Q: The target is a bacterial DUF4279 domain-containing protein: MNNNCYQNLIMDENEHYAYFTITGSFNPDEITRRVGVEPTRCWSKGDPHPTTHFECKCSRWSLFSRLDSKEELEAHVCDVFIQLEQNSEAFQNLSQEFGACMQLVGYFKTIYPGLHFERDMIEKLAKYSLEVDFDFYYLYSDRREDT

The starting binder is a nanobody: QVQLVESGGGLVQPGGSLRLSCAASGFGRPLAGFDLAGWFRQAPGQGLEAVAAIDGKTGDTYYADSVKGRFTISRDNSKNTLYLQMNSLRAEDTAVYYCAAIDDKLSPSPDIIAYWGQGTLVTVSS

Here is the predicted structure of the unmutated complex.
């Protein structure tokens, strides 16, 4: 495999992602058995990181939205909840044990209009004891050119 | 435009020191917001080697065995800049050093999104 990937990625459209995630000292296979849902990504404490090959200092278990990256962040969060609701009590217990997070990620190549959570979304975040983290990348200038 | 710009490379004698800097711009957030920020190097005719990395959330640091005790990675969030302090330099440290910001959060696939600088040359020679 060629490891000479030195160019920066340039994206044509806004991209949006959301996922449920936990980190800590755990066996990801045990987490999968507890919640009955396969993770989108996971690794064990001690595994080599895929890019750096350094050993991971903690385990991770993540369940991504199934939606296309061009769908809005609110829709991605809704899709993650649809997946959690398949085994609601198990995910609630998991979140309380490990302090789970709903991770939102945005790559914005154009003006982003903002993020809005309706009351029932806030209630679901609370039901699952979720923290929310926002990793937003603004890849455009607000400057307007008139010529 | 997302950019990582390295500086601080140059010619140094064995046993000497250099400090590399990587200024980040165009991300809309600090380097601390990436899963990892780090330094990689490539010697002529060799593959790319991870040298040091820092975890964005925990601040945990990682080092290749070949540089442990000699190199120190750090960051200054107020300047959005990553550093590599290189002490007790050896001839085998000669390489082009690249800064990278790495985000494992973006995709359900095994592909990792990484942003790379253009590199800065470090030559350790008498």
């Amino acid at each position: 495999m060629n490891n000479n990937c030195y160019q920066n990625l340039i994206m044509d459209e806004n991209e949006h992602y959301a996922y449920f995630t936990i980190t800590g000292s755990f066996n990801p296979d045990e987490i999968t058995r507890r919640v009955g849902v396969e993770p989108t990504r996971c690794w064990s404490k001690g595994d080599p990181h895929p890019t750096t090959h350094f050993e991971c200092k903690c385990s991770r278990w993540s369940l991504f939205s199934r939606l296309d990256s061009k769908e809005e962040l609110e829709a991605h969060v809704c899709d993650v909840f649809i997946q959690l609701e398949q085994n609601s009590e198990a995910f609630q217990n998991l979140s309380q044990e490990f302090g789970a997070c709903m991770q939102l990620v945005g790559y914005f190549k154009t003006i982003y209009p903002g993020l809005h959570f309706e009351r029932d979304m806030i209630e679901k975040l609370a039901k699952y004891s979720l923290e929310v983290d926002f990793d937003f990348y603004y890849l455009y200038s607000d400057r307007r050119e008139d010529t | 435009q997302v950019q990582l710009v390295e500086s601080g490379g140059g010619l140094v004698q064995p046993g000497g020191s250099l400090r590399l800097s990587c200024a980040a711009s165009g991300f809309g957030r600090p380097l601390a917001g990436f899963d990892l920020a780090g330094w990689f190097r490539q010697a002529p005719g060799q593959g790319l080697e991870a040298v040091a990395a820092i975890d964005g959330k925990t601040g945990d640091t990682y080092y290749a065995d070949s540089v442990k005790g000699r190199f120190t990675i750090s960051r200054d969030n107020s300047k959005n800049t990553l550093y590599l302090q290189m002490n007790s330099l050896r001839a085998e440290d000669t390489a082009v050093y690249y800064c990278a910001a790495i985000d494992d959060k973006l995709s359900p696939s095994p592909d990792i999104i990484a942003y790379w600088g253009q590199g800065t040359l470090v030559t350790v020679s008498s």

Where do they meet?

A: Mostly along target strands. Binder loops CDR1 and CDR3 cover an aromatic surface including target Y17, Y107 and Y137, beside acidic D133 and D135. CDR2 and the framework meet target T51, T52, F54 and K57. Numbering is sequential, not an antibody scheme, and residues belong to the binder unless called the target's. Every outcome rests on computed assessments of predicted structures, with nothing measured.

Q: The first step is K105R, in CDR3, where lysine forms a salt bridge with target D135. What happens?

A: Predicted affinity is higher, making this the current lead. The binder shifts but keeps the bridge, which arginine's broader charged group may suit better.

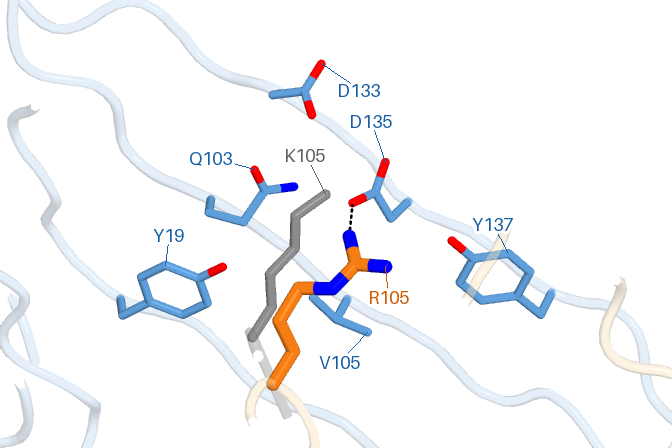
K105R near target D135, with the old side chain gray, the new orange and target residues blue. Dashes in these pictures mark polar contacts in a single prediction; only those that persist from model to model count as bonds in the text.

Q: Next come F27L, L106A and P108T. F27 grazes target L139, L106 rests against target Y17 and Y107, and P108 against target F64.

A: Together they are predicted to be deleterious. L27 has no stable partner, while A106 and T108 only skim the surface, suggesting lost hydrophobic packing.

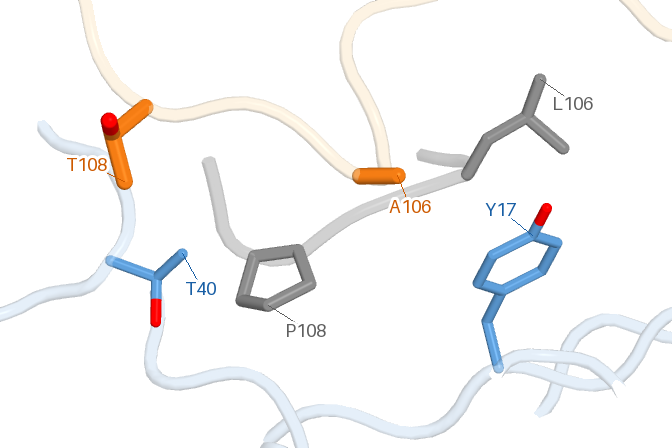
P108T and L106A near target Y17 and T40, with the old binder overlaid on the new pose.

Q: What about Y62Q with P108M? Y62, in CDR2, lies against target F54 and K57, and P108 against target F64.

A: Predicted affinity drops. Q62 keeps both neighbors and hydrogen-bonds to the target E55 backbone, but M108 disengages as the binder moves. Losing either ring could be responsible.

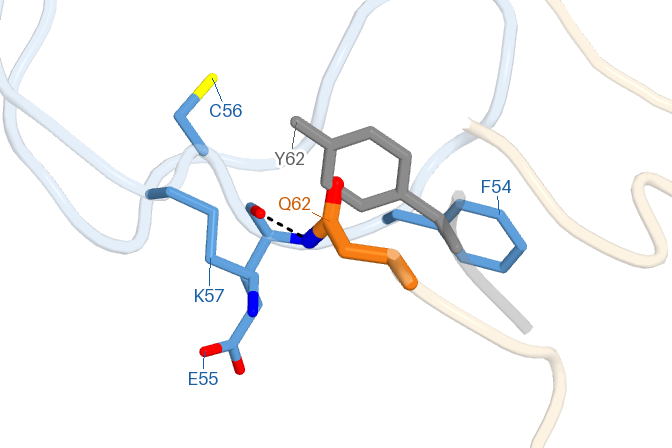
Y62Q beside target F54, E55 and K57.

Q: And R105P, replacing the arginine paired with target D135?

A: The change is predicted to be deleterious. Proline meets target P50 in a shifted pose, but the salt bridge and backbone hydrogen bonds to target R41 disappear. It may bend CDR3 unfavorably.

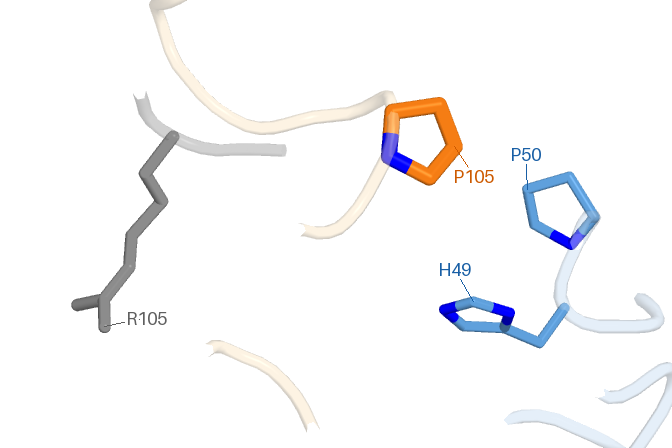
R105P near target H49 and P50, with the old binder overlaid on the new pose.

Q: How do G33L and S109P fare? G33 brushes target Y107 and Y137, and S109 has a backbone hydrogen bond to target R41.

A: Predicted affinity is lower. L33 settles against target Y137 and L139, but P109 loses the bond and P108 leaves target F64, perhaps outweighing that gain.

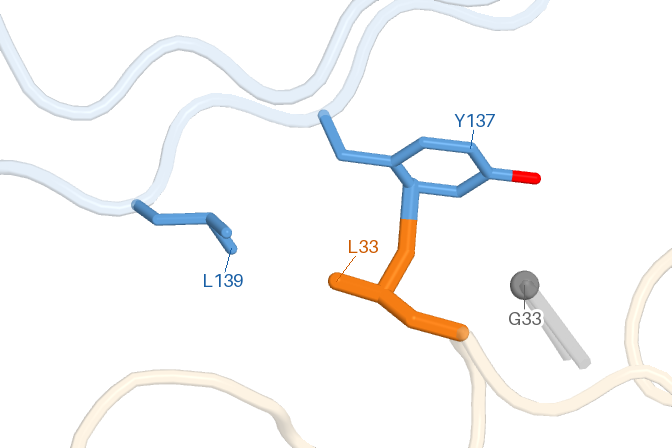
G33L beside target Y137 and L139.

Q: Then D104E, R105T and S107P? D104 and S107 bond to target R41, and R105 to target D135.

A: This set is predicted to be deleterious. E104 and T105 engage target R41, and P107 meets target Y17 and F64. The cost may lie in losing position 105's salt bridge and P108's packing.

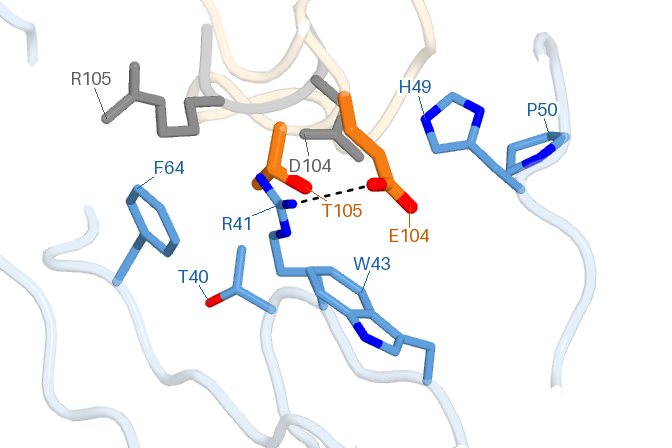
R105T and D104E near target R41, W43 and F64, with the old binder overlaid on the new pose.

Q: What of I102N and L106I? I102 sits against target T51, and L106 against target Y17 and Y107.

A: Predicted affinity is far lower. The binder cannot be placed reliably, so contacts offer no explanation.

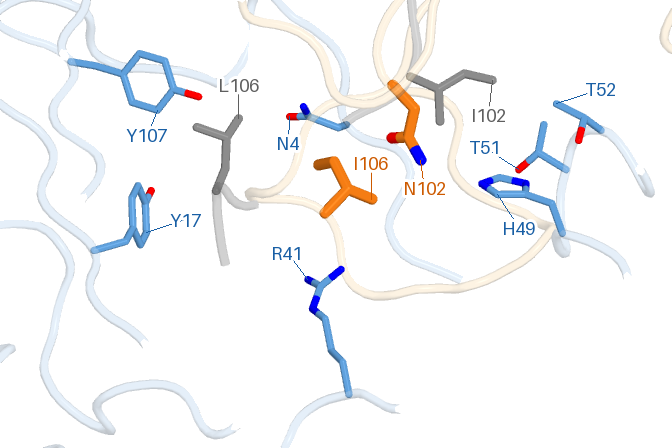
L106I and I102N, superimposed on the earlier pose, near target Y17, T51 and Y107.

Q: Next are R29G, D103W and Y115H. R29 contacts target Y107 and Y137, D103 grazes target Y107, and Y115 has no lasting partner.

A: They are predicted to be deleterious, leaving K105R alone in the current lead. W103 reaches both tyrosines, but G29 and H115 hold nothing. The binder shifts and loses backbone bonds to target R41, possibly to accommodate tryptophan's bulk.

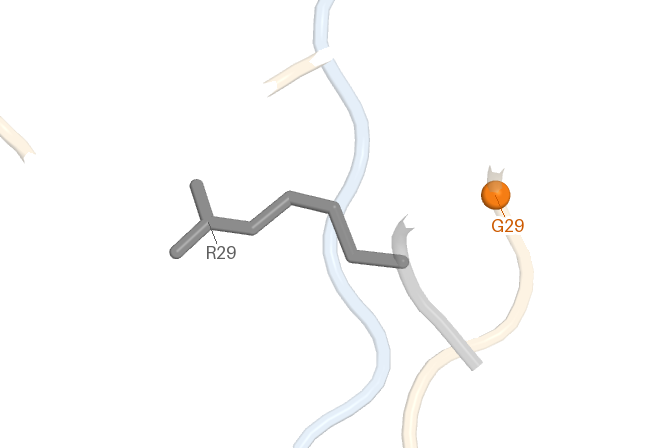
R29G, with the old binder overlaid on the new pose and no target residue near enough to draw.

Q: And R29L, L106G and S107T? R29 touches target Y107 and Y137, L106 touches target Y17 and Y107, and S107 has a backbone bond to target R41.

A: The combination is predicted to be beneficial, and all three enter the current lead. L29 lies against target Y137. T107 keeps the bond and takes over packing against target Y17 and Y107, for which glycine may make room.

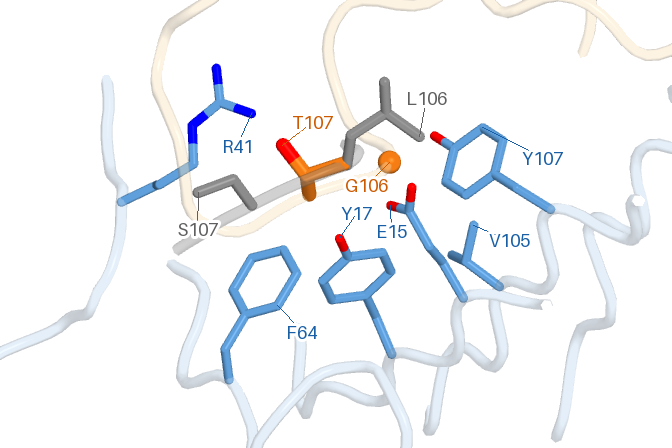
S107T and L106G among target Y17, R41 and Y107.

Q: Suppose L29R and G106L reverse two of those? L29 rests on target Y137, while G106 only skims the aromatic surface.

A: Predicted affinity falls. R29 meets target Y107, L106 makes only glancing contacts, and F34 leaves target Y137. At least one of L29 and G106 therefore seems to help.

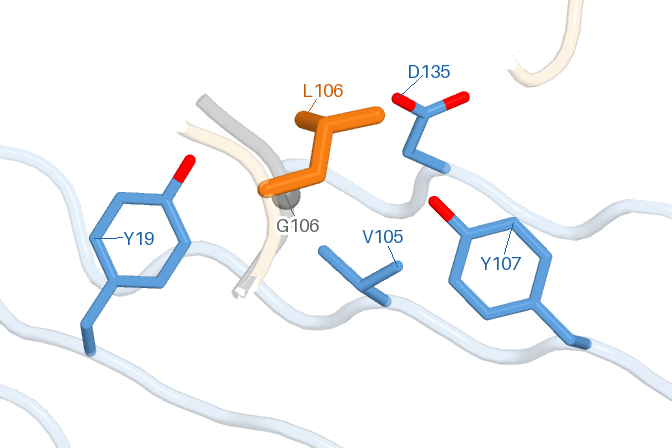
G106L near target Y19, V105 and Y107.

Q: What does R105V do? R105 now lies against target W43 and R60, with a backbone bond to target Y19.

A: It is predicted to be strongly deleterious. Valine merely brushes target Y19, R41 and F64, and its short, branched shape may fit this loop conformation poorly.

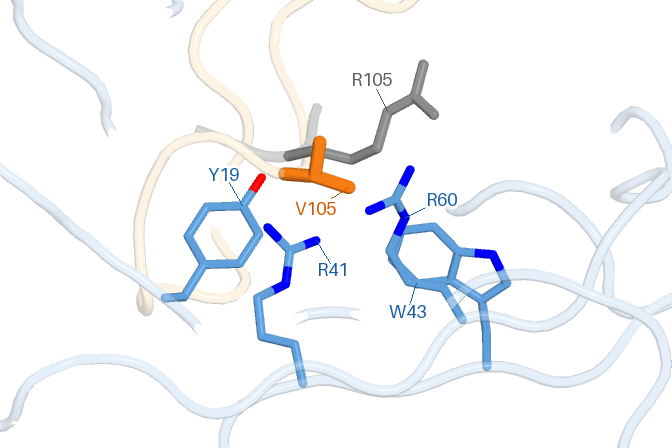
R105V near target Y19, W43 and R60.

Q: How about L36T and Y62N? L36 contacts target H49, and Y62 contacts target F54 and K57.

A: The pair lowers predicted affinity. T36 hardly reaches target H49, and N62 retains only target F54. These smaller polar residues probably cover the patch less well.

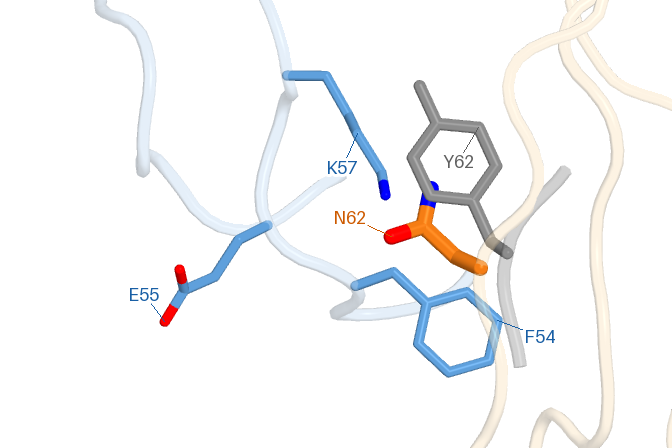
Y62N beside target F54 and K57.

Q: Then L29R, R105K and T107S? L29 touches target Y137, R105 target Y19, W43 and R60, and T107 target Y17, R41 and Y107.

A: Predicted affinity is lower, although R29 and K105 both form salt bridges with target D135. Binder K57 loses its own bridge there and S107 misses target Y107, so the new pairings may be a poor trade.

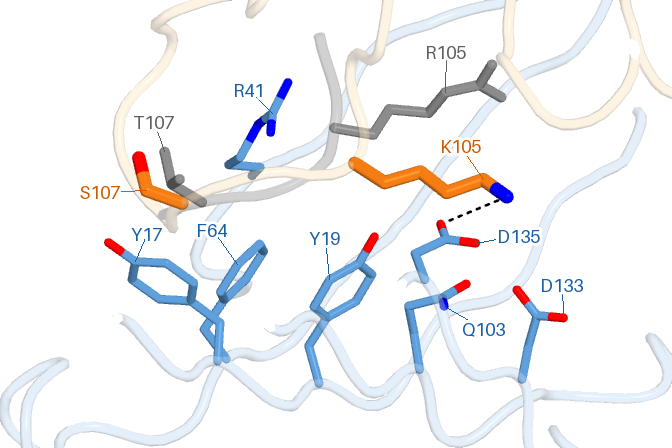
R105K and T107S near target Y17, Y19, R41 and D135.

Q: What about K57N and P108I? Binder K57 pairs with target D133 and D135, and P108 nestles against target Y17 and F64.

A: This step is predicted to be strongly deleterious, and no dependable pose emerges. Lost charge pairing is a plausible cause, but the changes cannot be separated.

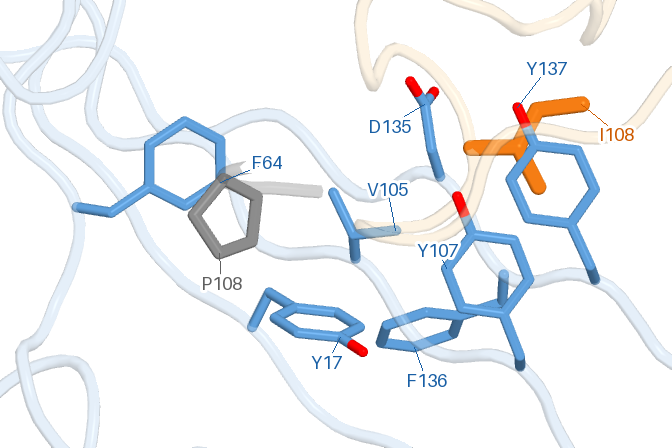
P108I, superimposed on the earlier pose, near target Y17 and F64.

Q: And L29I with D103P? Both old residues contact target Y137, and D103 also hydrogen-bonds to target Y107.

A: Predicted affinity rises, and both join the current lead. I29 and P103 lie against target Y137, while binder K57 and Y62 gain hydrogen bonds to target Q103 and the target K57 backbone, respectively. Proline may steady CDR3 while removing a negative charge near the acidic patch.

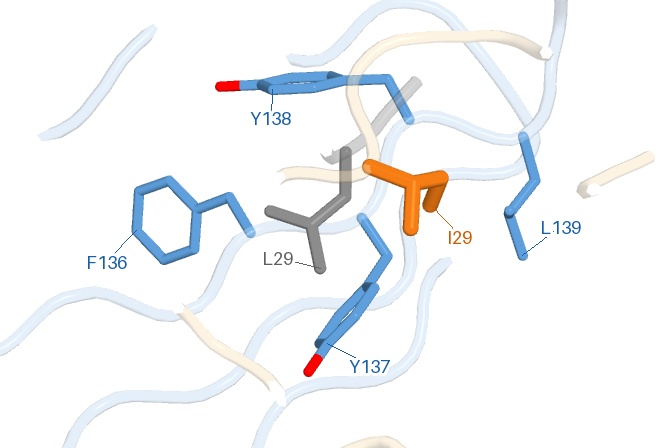
L29I near target Y137, Y138 and L139.

Q: Next, D104W, R105I and S109M? D104 now bonds to target Y19, Y107 and Y137, R105 grazes the aromatic surface, and S109 has no stable contact.

A: Predicted affinity falls sharply. W104 meets target Y19 and W43 without those bonds, I105 brushes target R41, and M109 stays free. The lost bonds and shifted pose probably both matter.

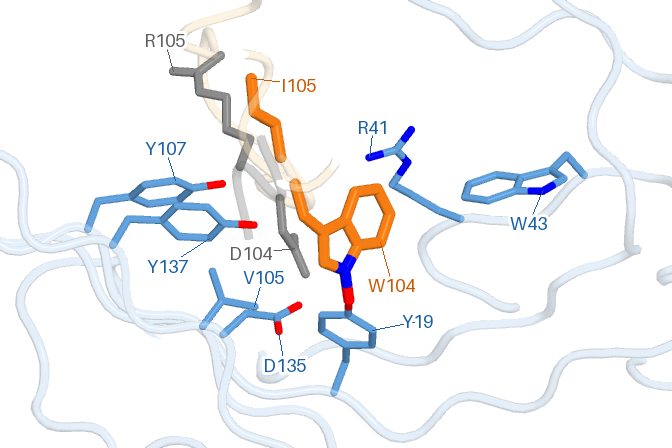
D104W and R105I near target Y19, R41 and W43.

Q: What of I29R, G33S and R105K? I29 and the G33 backbone engage target Y137, while R105 lightly touches target Y17, V105 and Y107.

A: They are predicted to be strongly deleterious. The binder shifts, S33 disengages, and K105 moves to target W43, H49 and P50. R29 pairs with target D135, perhaps displacing binder K57, which loses its salt bridges.

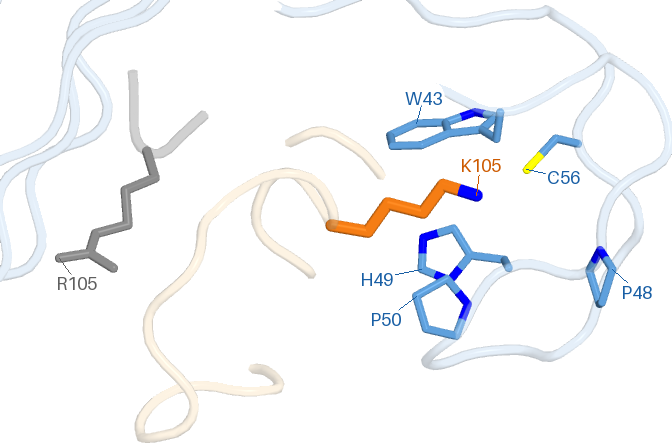
R105K near target W43, H49 and P50, with the old binder overlaid on the new pose.

Q: Which design is best overall?

A: The one carrying R29I, D103P, K105R, L106G and S107T relative to the start: QVQLVESGGGLVQPGGSLRLSCAASGFGIPLAGFDLAGWFRQAPGQGLEAVAAIDGKTGDTYYADSVKGRFTISRDNSKNTLYLQMNSLRAEDTAVYYCAAIPDRGTPSPDIIAYWGQGTLVTVSS

Its predicted affinity is far higher than the starting binder's, though the modelled interface is only moderately confident.

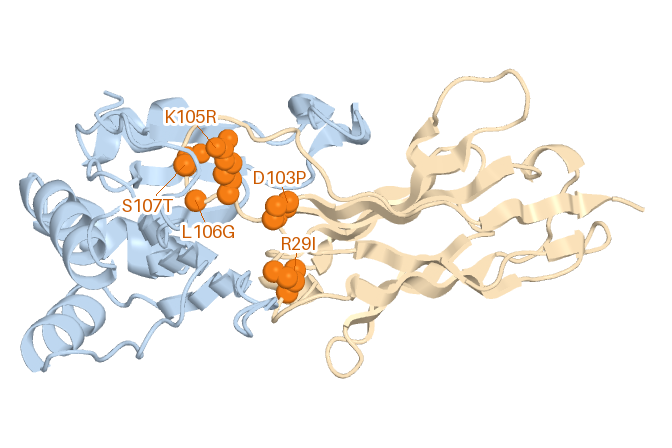
The final complex, with the target pale blue, the binder pale orange and side chains differing from the start as orange spheres.

Q: So what does this target want from a binder?

A: The predictions favor nonpolar I29, F34 and P103 around target Y137, and a positive K57 facing target D133 and D135. They favor hydrophobic or aromatic cover from F40, A50, Y62 and I102 across target T51, T52 and F54. In CDR3, they favor hydrogen-bonding D104, arginine at 105, and compact G106, T107 and P108. Only position 105 is changed in isolation, so the other preferences are less certain.

The predictions argue against shrinking Y62, replacing P108 or R105, and restoring arginine at 29. An added salt bridge or bulky side chain seems a poor bargain when it unseats existing contacts.